# Shaping a minibinder against a Bacillaceae disulfide oxidoreductase

The starting design was a 90-residue helical minibinder that lay against a surface made mostly of loops on its target, a disulfide oxidoreductase from Bacillaceae. All structures and binding effects described here were computed, and none is an experimental measurement.

Target sequence: MSSSISFRIYGAEEKCASCVHLPTAKETSEWLEAALVRKFPNSRLQFQYIDIEQTLISEEDQRYAEAIKEEEYFYPLVVLNGEVVGEGNPNLKEITKKVESLTTQSAN

Starting binder sequence: GPAEARREAAKQYIKSEVMRLMKAELDRLTADRPPPSRPTRNYMMMQLLGYVEELIDRVPDPEENPDAVVAEIAAKAAPRLAEIVDAVLN

Structure prediction before any mutation:
Amino acid sequence: MSSSISFRIYGAEEKCASCVHLPTAKETSEWLEAALVRKFPNSRLQFQYIDIEQTLISEEDQRYAEAIKEEEYFYPLVVLNGEVVGEGNPNLKEITKKVESLTTQSAN
Amino acid sequence: GPAEARREAAKQYIKSEVMRLMKAELDRLTADRPPPSRPTRNYMMMQLLGYVEELIDRVPDPEENPDAVVAEIAAKAAPRLAEIVDAVLN
Repeated sequence: MSSSISFRIYGAEEKCASCVHLPTAKETSEWLEAALVRKFPNSRLQFQYIDIEQTLISEEDQRYAEAIKEEEYFYPLVVLNGEVVGEGNPNLKEITKKVESLTTQSAN
Repeated sequence: GPAEARREAAKQYIKSEVMRLMKAELDRLTADRPPPSRPTRNYMMMQLLGYVEELIDRVPDPEENPDAVVAEIAAKAAPRLAEIVDAVLN
């Protein structure tokens, strides 16, 4: 049974005037997905973008959305298999290392 | 290994504690005006987080005395946050 590699990326739609030059949280999610899929073409990576202002069903999503609203984390928040691996301006190199670790475990 | 895991845990603890202190500092710096919107607060704190992470990465053995590191970095982060607030809100 192969290990699943699941990204959940949390963000908000509301914009600030000082941020118009920055990608939105959803745009960041799209860039991360594209970059990671390209780096791992033989892995089944799953991605879901989650708007923290929507009604959320999953306990995990509710917990992370609440953490962002309480400013324990800053969005975009990148969660890989239940582990926070990025926030604000996520680091692609560090996230790549985490995915590499998971694919190496699966290869056993 | 276990030593690397302890170092990473110390870095996450320091980051979390510094940012908690800076959340309180942001509240204090903006107390004389309507509260900034969530996206504006997130932007300001995101900018500060980049600086804080740079400072943490320069600490050679953060696990030895992480609370001392928190205090040192918070002292540097507070004036940087004030600069960010001024640039964004004024």

The binder's second helix supplied most of the interface. Near its beginning, R38 and R41 formed salt bridges with target E53 and E71, respectively, and P39 rested on target E14, K15 and C16. Binder N42 lay against target F74 and Y75 and hydrogen-bonded to the Y75 backbone. Further along, Y43 met target C19 and L22, while M45, M46 and L49 met target F74, G88 and E87, respectively. From the binder's first helix, K15 paired with target E87, M19 touched target F74, and K23 reached target E70 and E71.

Each mutant was built on, and compared with, the best design so far, called the template.

## The beginning of helix 2

Following R38D, N42M and V88R, predicted binding to the target was greatly reduced. The mutant had no reliable pose, so its new contacts were unknown. Aspartate at binder position 38 would have faced the like charge of target E53, and methionine could not have reproduced the asparagine's hydrogen bond. Binder V88, on helix 3, had only grazed target S18. Any of the three mutations could have contributed.

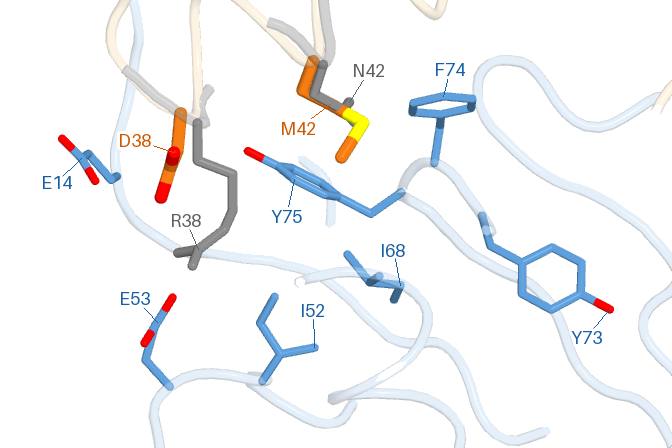
R38D and N42M laid onto the template's pose, with old side chains in gray, new ones in orange, and target residues including E53, F74 and Y75 in blue. These views use one predicted model apiece and draw its polar contacts as dashes; the text goes by what most predictions agree on, which may be fewer bonds.

The R38W, M45A and V88Y mutant was predicted to bind far less avidly than the template. Tryptophan gave up the salt bridge to target E53 and spread over target A12, I52, I68, K69 and Y75. Binder A45 still touched target F74, and Y88 reached target C16. The added aromatic contacts may have been poor compensation for a charge pair and a methionine, although the effects could not be separated.

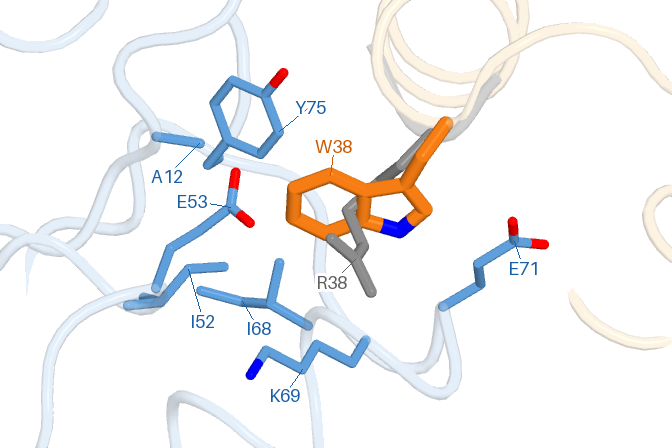
R38W among target residues including I52, E53, I68, K69 and Y75.

Introducing R38K, N42R and V88N sharply lowered computed binding, and the binder could not be placed with confidence. Lysine preserved the positive charge that had faced target E53, and V88 had made little contact. This cast suspicion on the long, charged arginine replacing a compact hydrogen-bonding residue beside target Y75, without isolating it as the cause.

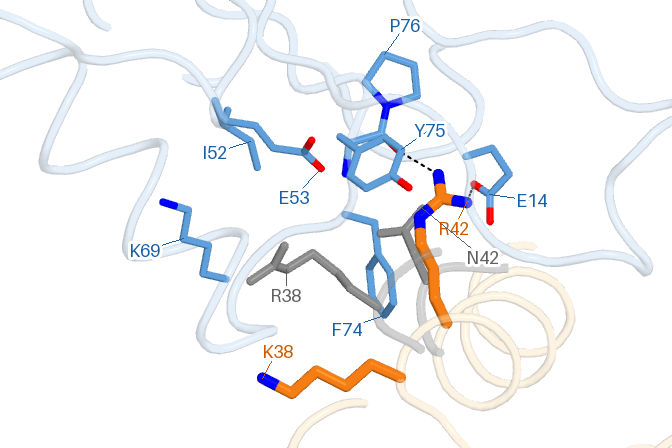
N42R and R38K with nearby target residues, including E53, F74, Y75 and P76.

The combination of P39D, N42D and L49M was expected to weaken binding severely. Again no dependable pose emerged. Two carboxylates replaced neutral residues that had nestled against target E14 to C16 and F74 to Y75, and burying charge near an already acidic surface was plausibly costly. The role of L49M, formerly a leucine beside target E87, remained unknown.

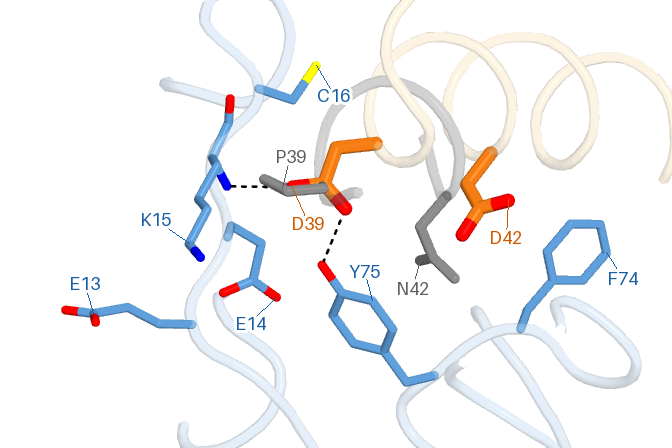
P39D and N42D beside target E13 to C16, F74 and Y75.

Following R41F alone, modelled binding was much reduced. Phenylalanine lay against target E71 and F74 but could not keep the arginine's salt bridge to E71. The binder also shifted, and its K15 lost the bridge to target E87. Binder R41 thus appeared to help position the whole binder.

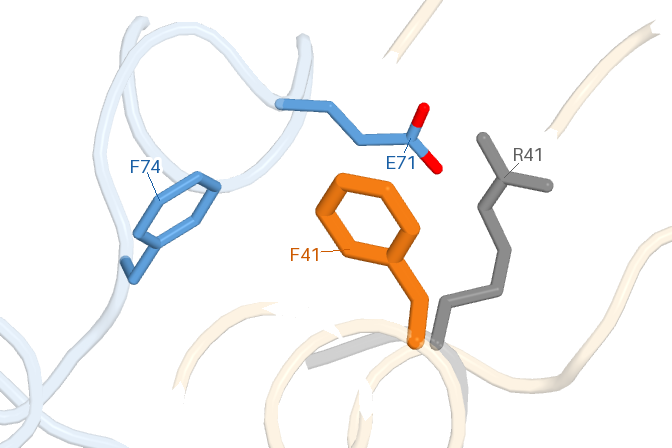
R41F beside target E71 and F74.

The P39A mutant was predicted to bind more avidly than the template, and it became the new template. Alanine touched the same target residues as proline, E14, K15 and C16, so the contacts did not explain the gain. A smaller side chain or a less constrained backbone may have let the helix settle more comfortably against this loop.

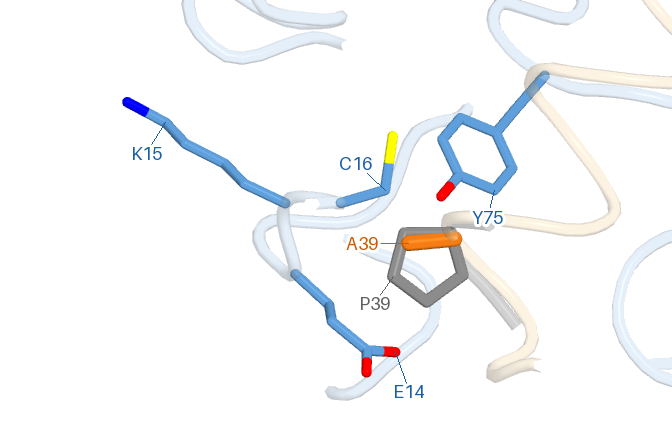
P39A with target E14, K15, C16 and Y75.

## Around the target's acidic loops

Introducing S37F, in the binder loop just before helix 2, greatly lowered predicted binding. Serine had only brushed target E14, whereas phenylalanine pressed against it, and binder R38 gained contact with target Y75. A large nonpolar ring was probably a poor neighbor for a glutamate that favors water. More contact did not mean a better interface.

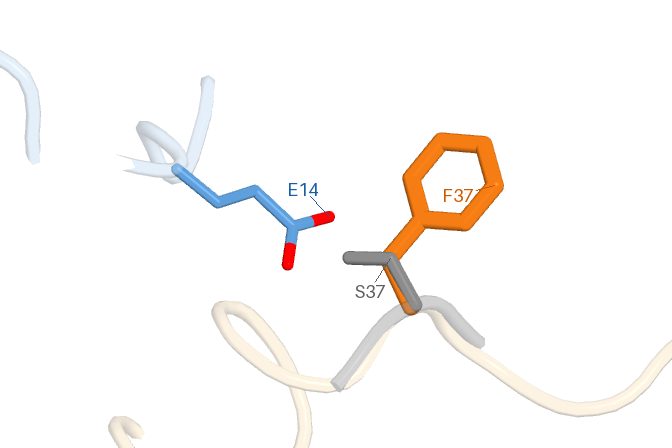
S37F beside target E14.

K23R, on helix 1, was expected to weaken binding substantially. Arginine stayed against target E71 but lost the lysine's hydrogen bond to the backbone of target E70. Contacts gained relative to the template, binder M19 with target F74 and binder R38 with target Y75, did not make up the difference. Since the charge was conserved, the reach and shape of lysine seemed to matter.

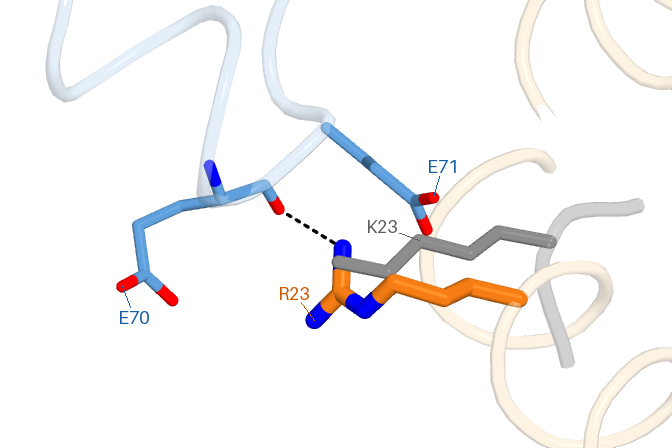
K23R beside target E70 and E71.

Following N42I, computed binding was drastically reduced, and no trustworthy pose remained. Isoleucine is close to asparagine in size, but it branches near the backbone and has no amide to bond with the backbone of target Y75. This mutation isolated binder position 42. Together with the earlier methionine, arginine and aspartate variants, all of which also lacked a reliable pose, it suggested that a small, neutral amide anchored the interface.

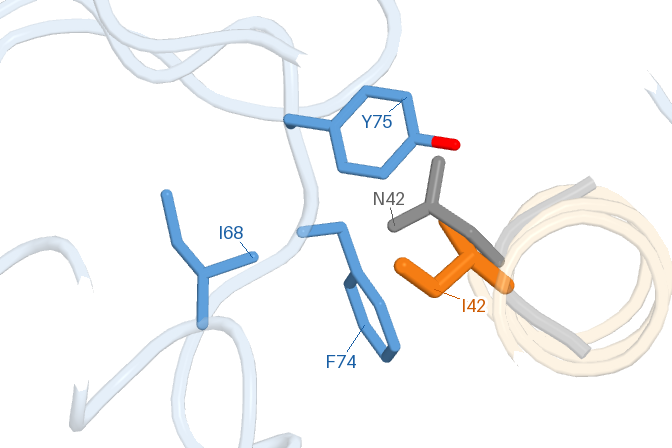
N42I with target I68, F74 and Y75.

## The rim and center of the binding face

The binder's E53W mutant was predicted to bind more avidly than the template, and the mutation was carried forward with P39A. This position on helix 2, distinct from target E53, made no lasting contact with the target before or after. The contacts therefore offered no explanation, though removing a negative charge might have eased the approach to an acidic site.

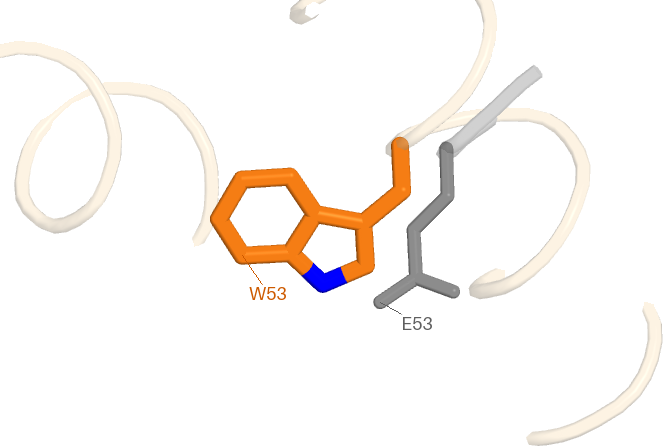
Binder E53W, with no target residue close enough to be drawn.

Introducing K15R into the binder left predicted binding essentially intact, and the template kept its lysine. Arginine preserved the salt bridge to target E87 and added a hydrogen bond to the backbone of target E72, while binder R38 lost a contact it had acquired with target K69. Unlike position 23, position 15 accepted either basic side chain.

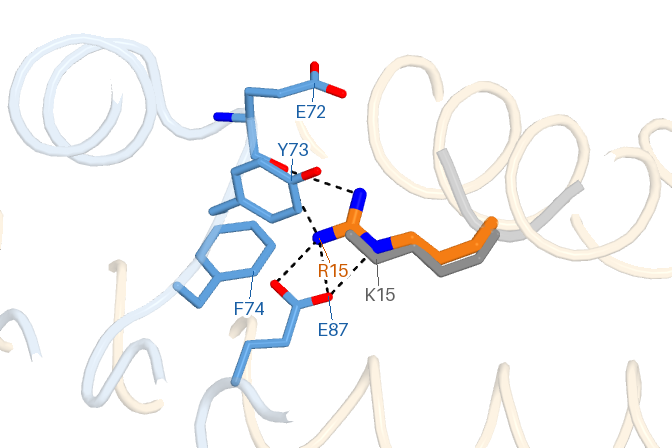
Binder K15R with target E72, Y73, F74 and E87.

Together, K23M, R41E and Y43W were expected to weaken binding greatly. Binder M23 touched target E71 and F74 but lacked the hydrogen bond to target E70, and binder E41 put a negative charge beside its former partner, target E71. W43 met the same target residues as the template's tyrosine, C16, C19 and L22. The earlier single mutants at positions 23 and 41 made the lost polar interactions the likelier cause, leaving tryptophan's effect unresolved.

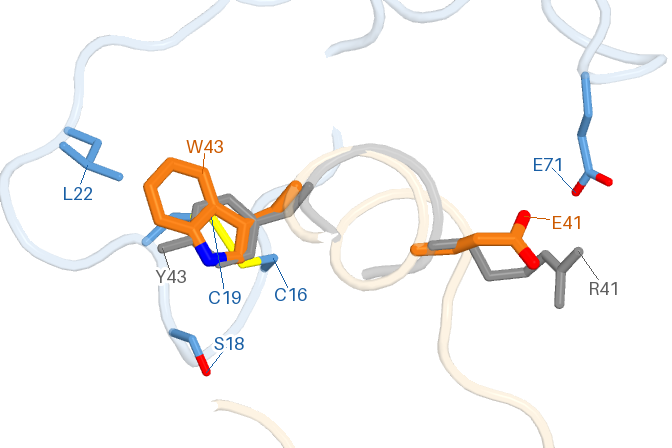
Y43W and R41E with target C16, S18, C19, L22 and E71.

## Target E87 to N89 and the binder's periphery

Following L49Y, modelled binding was strongly reduced. Leucine had rested on target E87, and tyrosine kept that contact, added a hydrogen bond to it and reached target F74. Meanwhile, binder R38 exchanged its contact with target K69 for one with Y75. The local contacts did not account for the loss, although the larger ring may have disturbed the seating of the helix.

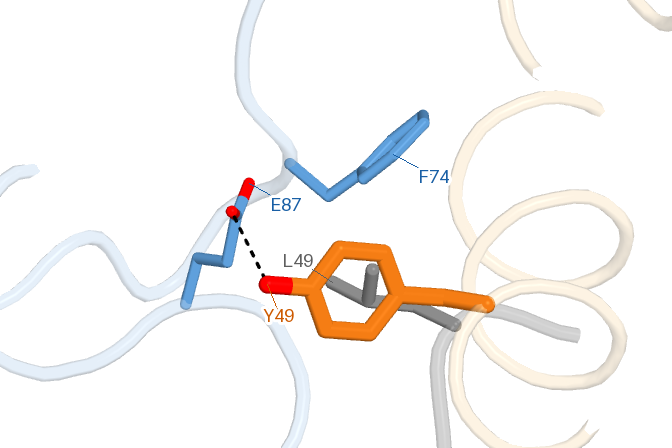
L49Y beside target F74 and E87.

The binder's K15L mutant was predicted to bind much less avidly than the template. Leucine scarcely reached target E87 and could form no salt bridge. Binder R38 also parted from target K69, but that had happened without penalty in K15R. The comparison pointed to positive charge as the useful property at position 15.

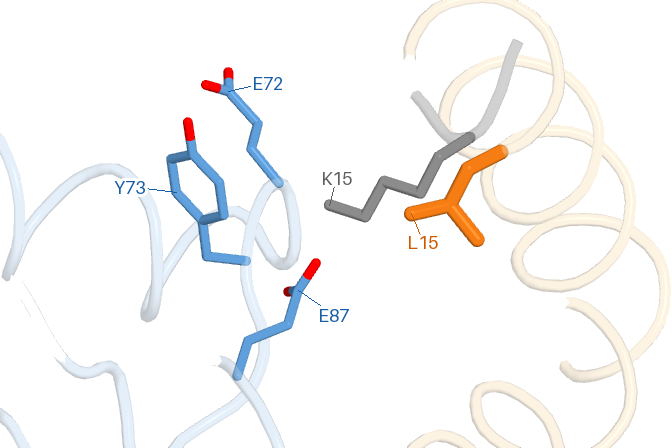
Binder K15L with target E72, Y73 and E87.

Introducing M46A, G50Q and V59T raised computed binding, and all three mutations entered the template. Binder A46 kept the methionine's contact with target G88 and gained a backbone hydrogen bond with target N89. Q50 lightly touched N89, where glycine had made no stable contact, and loop position 59 remained without a steady partner. A smaller residue at 46 may have allowed a closer approach, and replacing glycine may have steadied the helix, but no single mutation could be credited.

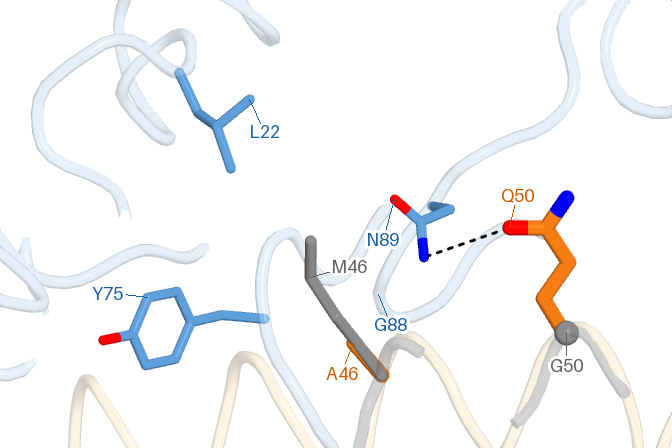
M46A and G50Q with target L22, Y75, G88 and N89.

The combination of M22D, M44L and Y51F was expected to leave binding about as it was, and it was not retained. None of these binder positions, the first on helix 1 and the others on helix 2, engaged the target consistently before or after mutation, which agreed with the neutral result.

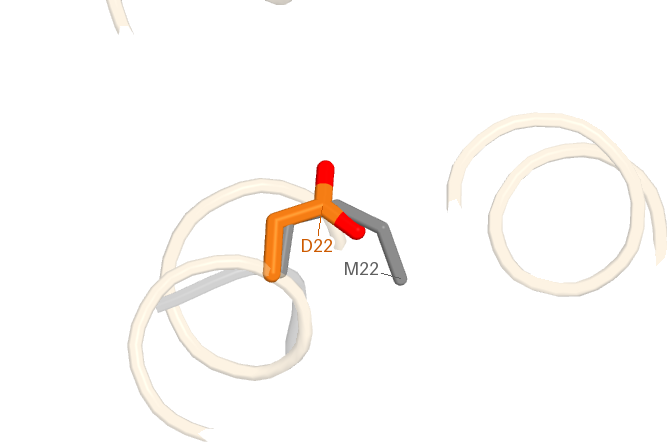
M22D, with no target residue near enough to be shown.

## The interface as a whole

The best design carried P39A, M46A, G50Q, E53W and V59T. It was predicted to bind far better than the starting design, with a confidently modelled interface.

Final binder sequence: GPAEARREAAKQYIKSEVMRLMKAELDRLTADRPPPSRATRNYMMAQLLQYVWELIDRTPDPEENPDAVVAEIAAKAAPRLAEIVDAVLN

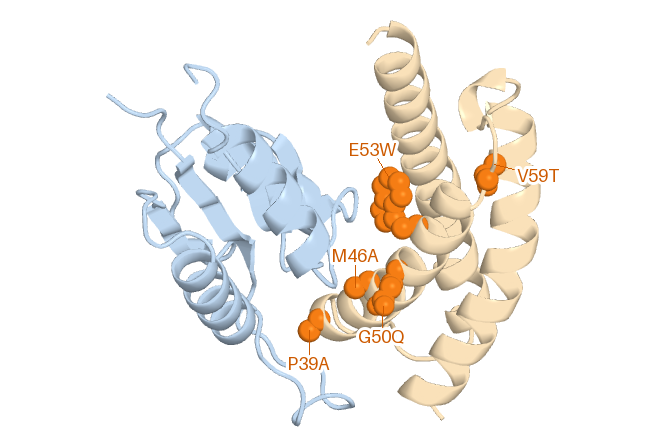
The final complex, with the target in pale blue, the binder in pale orange, and side chains that differ from the start as orange spheres.

The predictions favored a binder that met this target's acidic side chains with positive charges and its exposed backbone with well-placed hydrogen bonds. On the binder, that meant asparagine at 42 for the Y75 backbone, lysine at 23 for the E70 backbone, arginine at 41 for E71, and lysine or arginine at 15 for E87. Binder R38 paired with target E53, though it was never mutated alone.

Around these anchors, binder M19 and M45 covered target F74, Y43 lay on target C16, C19 and L22, and L49 rested on target E87. In the final model, binder T40 also touched target C16, while Q47 and V88 made hydrogen bonds with target N89 and S18, the latter through backbone. Alanine was favored at binder position 39 and, as part of a triple mutation, at 46. The predictions argued against replacing N42, removing the charge at 15 or 41, exchanging K23 even for arginine, or placing bulky aromatic rings at 37 or 49, despite the extra contacts those rings offered.